Designing a minibinder against a bacterial RiboL-PSP-HEPN domain

An arginine stands out on this target, a bacterial RiboL-PSP-HEPN domain-containing protein. It sits in a largely helical site and hydrogen-bonds with the backbone of a loop in the starting design, a 91-residue minibinder. All structures and binding changes described here are computed, and none has been checked by experiment.

Target sequence: MSSKHYRELRASVRSLRKHLLPAKFDPTGTYKDRVFTGVVAFRVLCHAAIEQYFEERSIEIAKNAFKQYRSTGLVSLPALALLGFSGREHRLPPATIDAPDPSMRKGWPSVIDTKQRLNDCTRDYIHRVSVENHGIREKHLLAMLVPIGVDPKKIDRLFLSEIDNFGSLRGDYAHTSPTVHTVKRPDPKDALDKIVSLLNLIEPVDKELDAILSLTKH

Starting binder sequence: MSDDDFFDDDDDDSDLLKPQASALPKKHKEAFIFLVDAVFDRTNKKGDFGEDGPDYSEEEREKARKSFEKIPKSDKRKLLRAIRKVFKRND

Every substitution is in the binder. Each mutant is made from the best design so far and compared with it.

1. What does Asp37His + Asn44His + Glu58Gln do? Asp37, in helix 2, has no lasting contact, loop residue Asn44 grazes target His19, and Glu58, in helix 3, rests on target Arg185. The mutant is predicted to impair binding, and no reliable pose emerges. Removing acidic side chains may matter, but the old contacts offer little explanation.

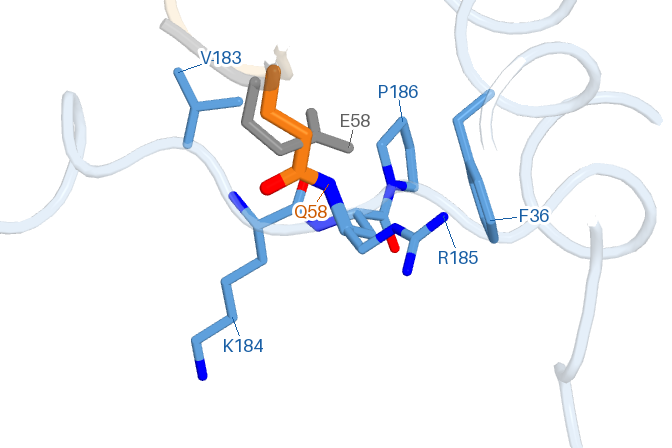
Glu58Gln near target Lys184 and Arg185, with the old side chain gray, the new one orange and target residues blue. Dashes in these pictures mark polar contacts in a single prediction; a bond that most other predictions lack is treated as absent in the text.

2. How does Asn44Glu + Lys46Asp + Glu58Arg fare? In the loop, Asn44 and Lys46 only brush target His19 and Ala23, while Glu58 lies against target Arg185. The change is expected to hurt, and the pose is uncertain. Arg58 could repel the target's Lys184 and Arg185, though the new loop charges may also contribute.

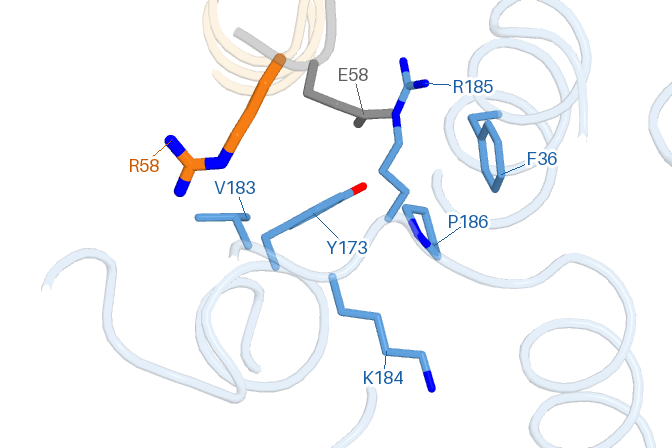
Glu58Arg with target Phe36, Tyr173, Lys184 and Arg185.

3. What follows from Lys73Arg? Lys73, in helix 4, forms salt bridges with target Glu51 and Glu55 and hydrogen bonds to the backbone of target Val129 and Asn133. The substitution is predicted to be damaging, leaving no dependable pose. The charge is unchanged, so this spot probably suits lysine's compact tip better than arginine's broad, flat one.

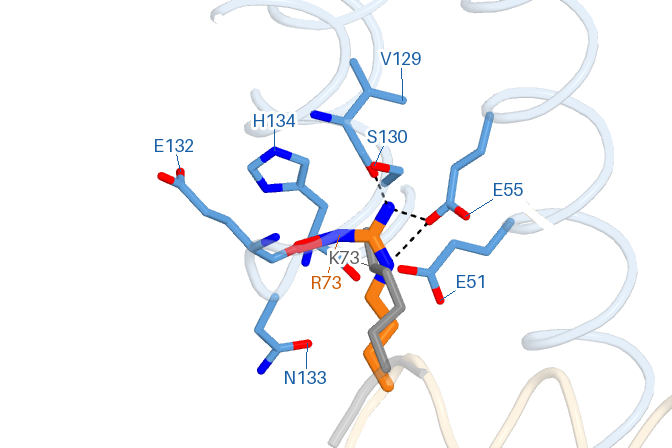
Lys73Arg among target Glu51, Glu55, Val129 and Asn133.

4. What about Phe49Met + Glu58Val + Arg65Gln? Loop residue Phe49 covers target Leu20, Arg34, Val35 and Gly38, and Glu58 meets target Arg185. Arg65, in helix 3, lies along target Val40, Val44 and Tyr173 and bonds to the backbone of target Arg170. The mutant is predicted to be tolerated, with no clear gain. Met49 keeps only target Val35, Val58 touches target Lys184, and Gln65 hydrogen-bonds to target Arg43. Losses and gains may cancel, and the set is not kept.

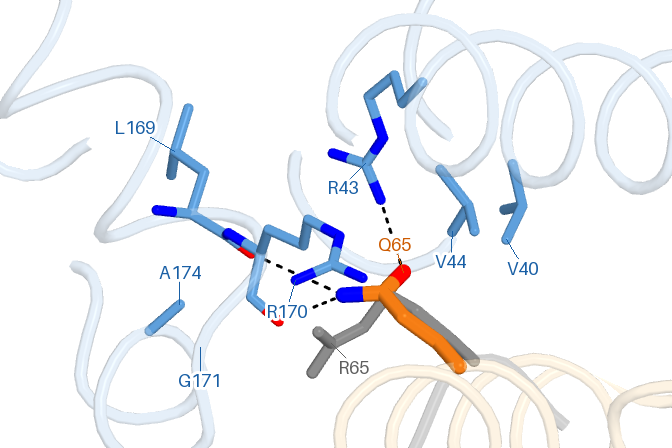
Arg65Gln with target Val40, Arg43, Val44 and Arg170.

5. What happens with Arg65Glu? Arg65 lies on target Val40 and Val44, with its positive charge in the neighborhood of target Arg43 and Arg170. The modelled interface improves, and this becomes the best design so far. Glu65 still packs on both valines and adds a salt bridge to target Arg43. Reversing the charge likely turns repulsion into attraction.

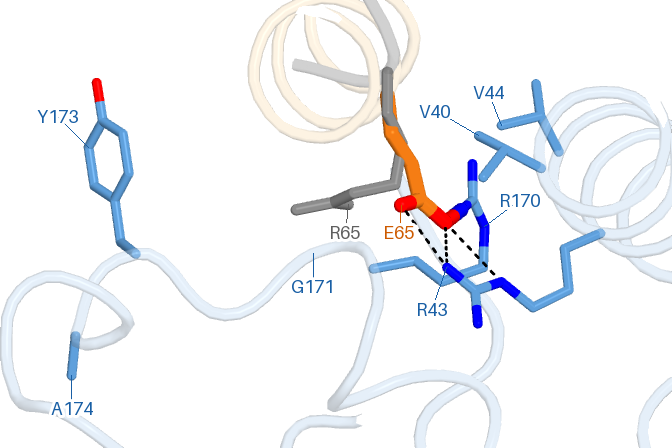
Arg65Glu beside target Val40, Arg43, Val44 and Arg170.

6. Where does Phe34Leu + Glu58Trp + Glu65His lead? Phe34, in helix 2, covers target Thr37, Val40 and Ala41. Glu58 rests on target Lys184 and Arg185, and Glu65 pairs with target Arg43. The modelled interface deteriorates sharply, with no convincing pose. Lost aromatic packing, added bulk and a forfeited salt bridge are all plausible causes that cannot be separated here.

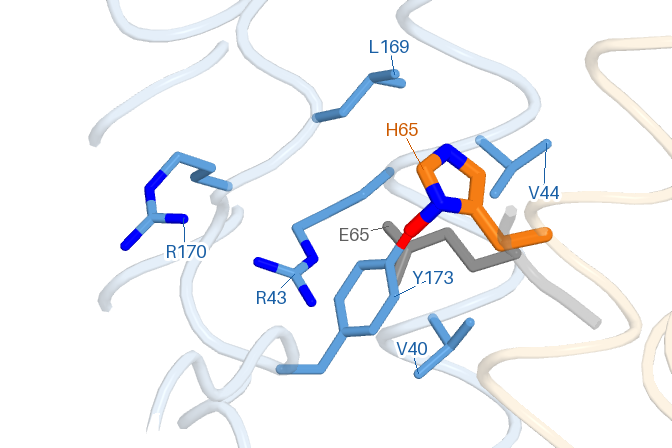
Glu65His with target Val40, Arg43, Val44 and Arg170.

7. What comes of Gly50Ile + Glu58Asp + Lys78Glu? The backbone of loop residue Gly50 bonds to target Arg34, Glu58 touches target Lys184 and Arg185, and Lys78, in helix 4, has no regular partner. Predicted binding is essentially unchanged, so the set is dropped. Ile50 retains the backbone bond, and Glu78 stays free. Asp58 pairs with target Arg185 but also nears target Asp33, a repulsion that may offset the gain.

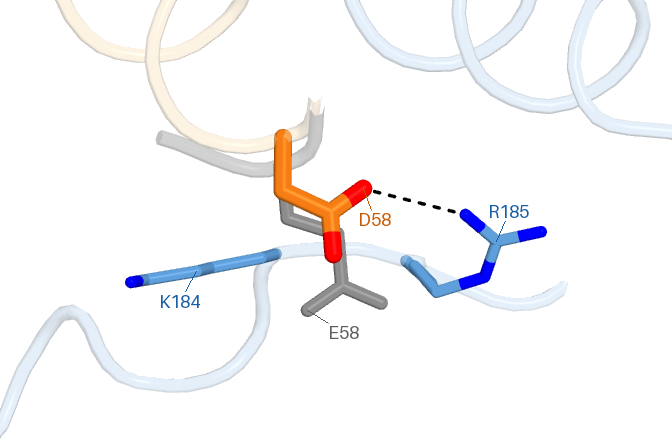
Glu58Asp next to target Lys184 and Arg185.

8. What is the effect of Arg77Phe? Arg77, in helix 4, makes a salt bridge with target Glu55 and bonds to the backbone of target Ser130. The substitution is predicted to be advantageous and is carried forward. Phe77 packs on target Glu51 and Gln52, although binder Lys73 loses its salt bridge to that glutamate. Polar side chains have nonpolar stems, and covering them probably outweighs the lost polar bonds.

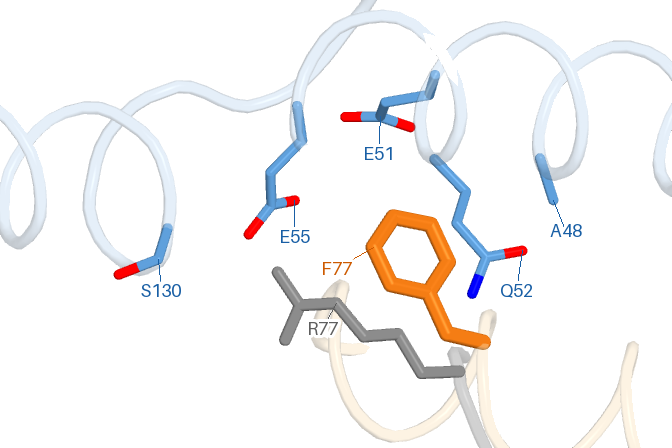
Arg77Phe with target Ala48, Glu51, Gln52 and Glu55.

9. How does the binder take Leu35Tyr + Glu58Tyr + Glu62Arg? Leu35, in helix 2, sits on target Ala41, and Glu58 now pairs with target Arg185. Glu62, in helix 3, skims target Thr182 and Lys184. The mutant is expected to hurt badly and cannot be placed reliably. Tyr35 may crowd the target's helix, while the other substitutions remove negative charge from beside a basic patch.

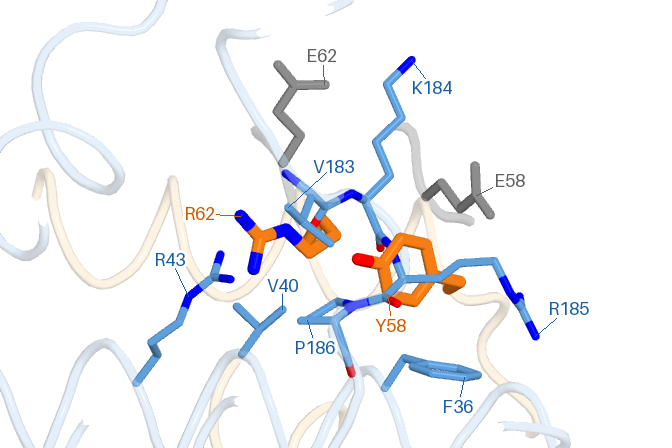
Glu58Tyr and Glu62Arg, overlaid on the earlier design's pose, with target Arg43, Lys184 and Arg185.

10. What does Lys76Arg bring? Lys76, in helix 4, sits near the like charge of target Arg170. The substitution is predicted to be roughly neutral and is set aside. Arg76 reaches target Glu51 to form a salt bridge, but such pairs can earn little when both partners must shed water.

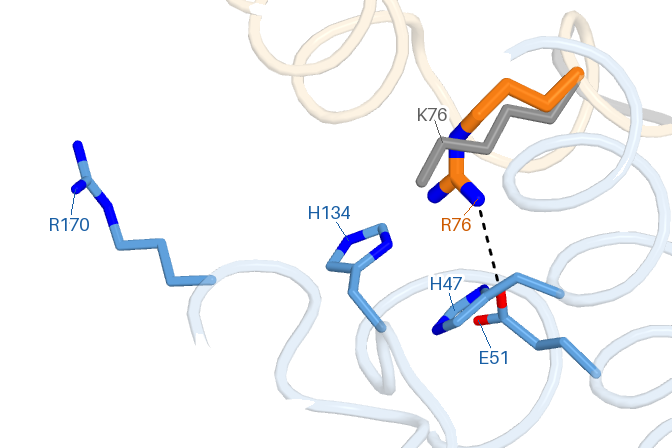
Lys76Arg with target His47, Glu51, His134 and Arg170.

11. How does Ala38Val + Glu58Pro + Lys66Ile perform? Ala38, in helix 2, lightly touches target Leu20, Thr37 and Ala41. Glu58 pairs with target Arg185, and Lys66, in helix 3, has no steady partner at this stage. The combination is predicted to improve binding, and all three are kept. Val38 packs on target Ala41, Pro58 just reaches target Lys184, and Ile66 makes no lasting contact. Binder Leu35 gains target Leu45, and binder Arg42 bonds to the backbone of target Leu20 and Arg34. A snugger helix 2 may be responsible, but no substitution is isolated.

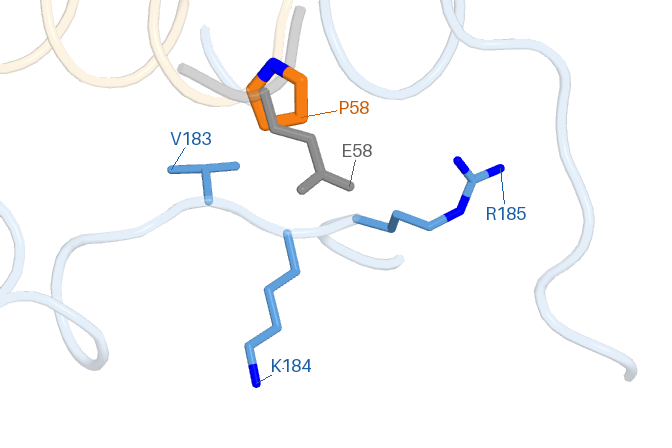
Glu58Pro near target Val183, Lys184 and Arg185.

12. What results from Asp55Lys? Asp55 lies in the loop before helix 3, without any consistent target contact. The substitution is predicted to be severely damaging, and no trustworthy pose remains. The contacts do not explain this, though the aspartate may support the loop's shape or the overall charge balance.

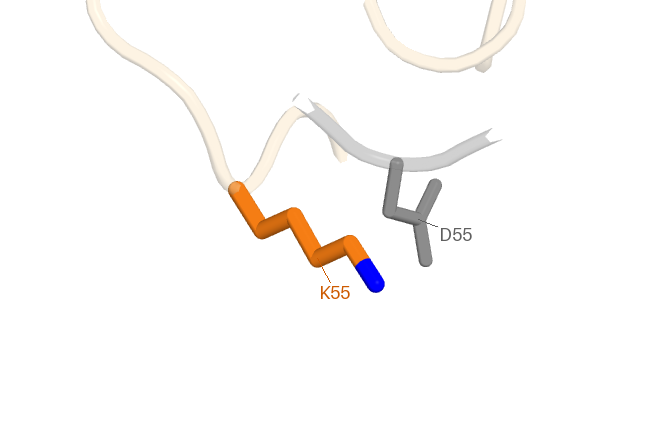
Asp55Lys overlaid on the earlier design's pose, with no target residue near enough to draw.

13. What does Arg61Leu + Lys73Ile + Ile83Val change? Arg61, in helix 3, pairs with target Asp33 and lies across target Phe36, Thr37 and Val40. Lys73 binds target Glu55 and nearby backbone, and Ile83, in helix 4, packs on target Leu45. The modelled interface deteriorates. Leu61 keeps target Thr37 and Val40, Ile73 touches target Glu51 and His134, and Val83 hardly reaches target Leu45. Nonpolar packing apparently fails to replace the salt bridges, and the shorter valine may add to the loss.

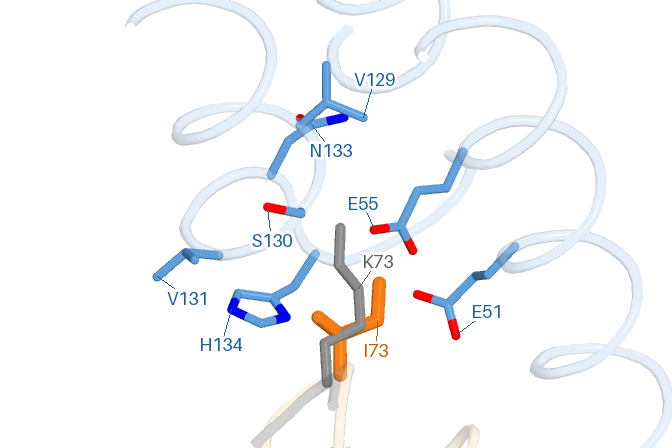
Lys73Ile with target Glu51, Glu55, Asn133 and His134.

14. What happens with Asp41Tyr + Glu51Asn + Phe87Gln? Asp41, in helix 2, pairs with target Arg34, while the binder's loop residue Glu51 has no steady contact. Phe87, in helix 4, nestles against target Leu16, His19 and Leu20. The mutant is predicted to impair binding. Tyr41 finds no partner, Asn51 grazes target Arg34, and Gln87 bonds to target Ser15 but leaves both leucines. Either the lost salt bridge or the lost hydrophobic packing could account for this.

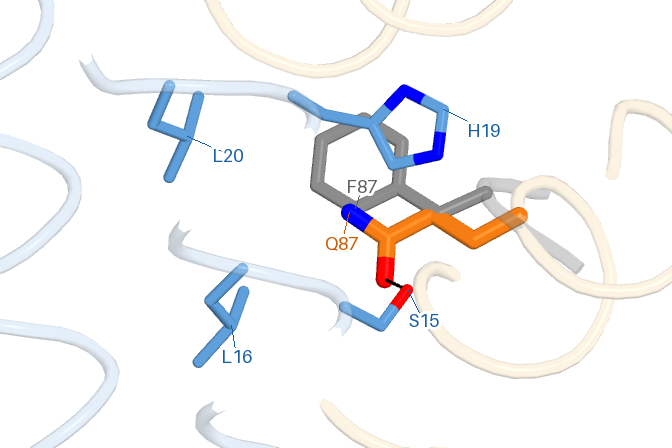
Phe87Gln beside target Ser15, Leu16, His19 and Leu20.

15. What about Arg61Ile + Glu69Leu + Ile83Val? Arg61 pairs with target Asp33, Glu69 in helix 3 rests on target Arg170, and Ile83 meets target Leu45. These substitutions are expected to hurt. Ile61 retains target Thr37 and Val40 but no salt bridge, Leu69 shifts to target His47, and Val83 makes only glancing contact. Mutant 13 also removes Arg61 and shortens Ile83, which casts suspicion on both changes without distinguishing them.

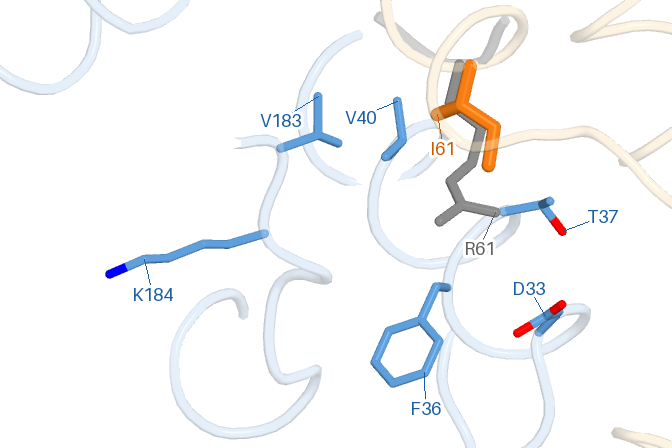
Arg61Ile with target Asp33, Phe36, Thr37 and Val40.

16. Where does Ile71Ala + Lys76Arg + Arg84Val lead? Loop residue Ile71 has no lasting contact, Lys76 is near target Arg170, and Arg84, in helix 4, hydrogen-bonds to target Ser12. The set is expected to help and is carried forward. Ala71 brushes target His134, Arg76 engages target Glu51 and His134, and Val84 packs on target Ser12 and Leu16. Since Lys76Arg alone was neutral in an earlier design, the gain may depend on its companions, perhaps through valine's hydrophobic contact.

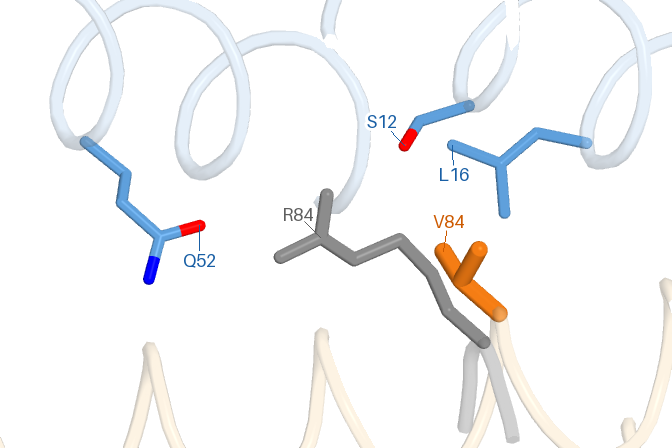
Arg84Val with target Ser12, Leu16 and Gln52.

17. What is the effect of Phe87Tyr? Phe87 packs on target Leu16, His19 and Leu20. The substitution is predicted to impair binding greatly. The pose shifts, Tyr87 bonds to the backbone of target Arg34 and Gly38, and binder Arg42 loses its hold on target His19 and Leu20. The original niche probably cannot accommodate a polar tip, which also fits Gln87 leaving the leucines.

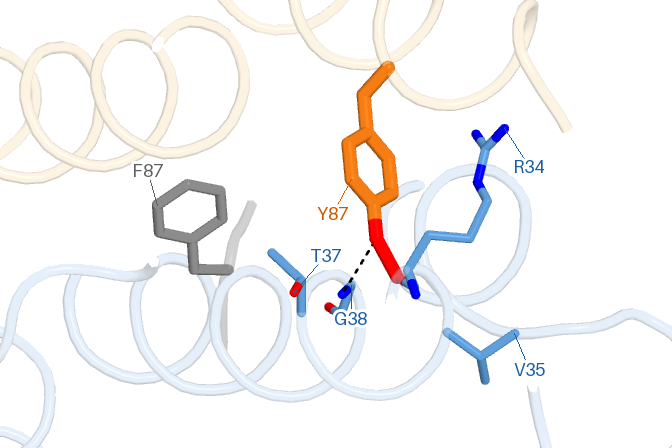
Phe87Tyr with target Arg34, Val35, Thr37 and Gly38, the old binder overlaid on the new pose.

The best design overall is mutant 16, which carries Ala38Val + Glu58Pro + Arg65Glu + Lys66Ile + Ile71Ala + Lys76Arg + Arg77Phe + Arg84Val. It is predicted to bind far better than the starting design, with a confidently modelled interface.

Final binder sequence: MSDDDFFDDDDDDSDLLKPQASALPKKHKEAFIFLVDVVFDRTNKKGDFGEDGPDYSPEEREKAEISFEKAPKSDRFKLLRAIVKVFKRND

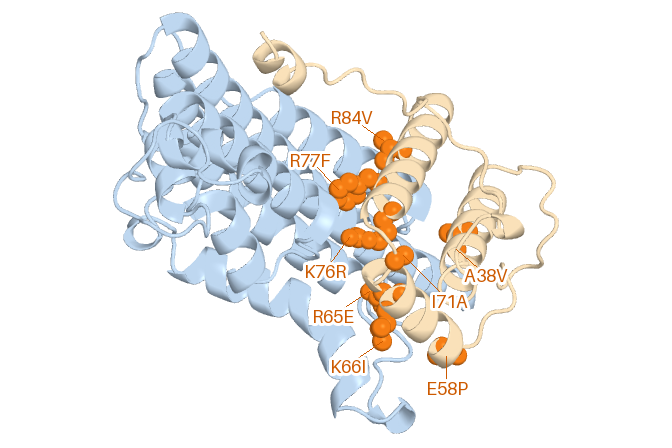
The final complex, with the target pale blue, the binder pale orange and side chains that differ from the start as orange spheres.

The predictions favor a binder that covers the target's nonpolar helical surface and matches the charges around it. Single substitutions give the clearest guidance: glutamate at binder position 65 facing target Arg43 and Arg170, lysine at 73 by target Glu55, phenylalanine at 77 over target Glu51 and Gln52, and phenylalanine at 87 against target Leu16, His19 and Leu20.

Combined substitutions give weaker support to hydrophobic side chains at binder positions 34, 35, 38, 83 and 84, along target Leu16, Val40, Ala41 and Leu45. They also suggest keeping binder Arg61 opposite target Asp33 and binder Asp41 opposite target Arg34. Position 58 appears not to need a salt bridge. The predictions argue against arginine at 65, 73 or 77, a polar tip at 87, and lysine in place of Asp55, even though that aspartate makes no steady contact.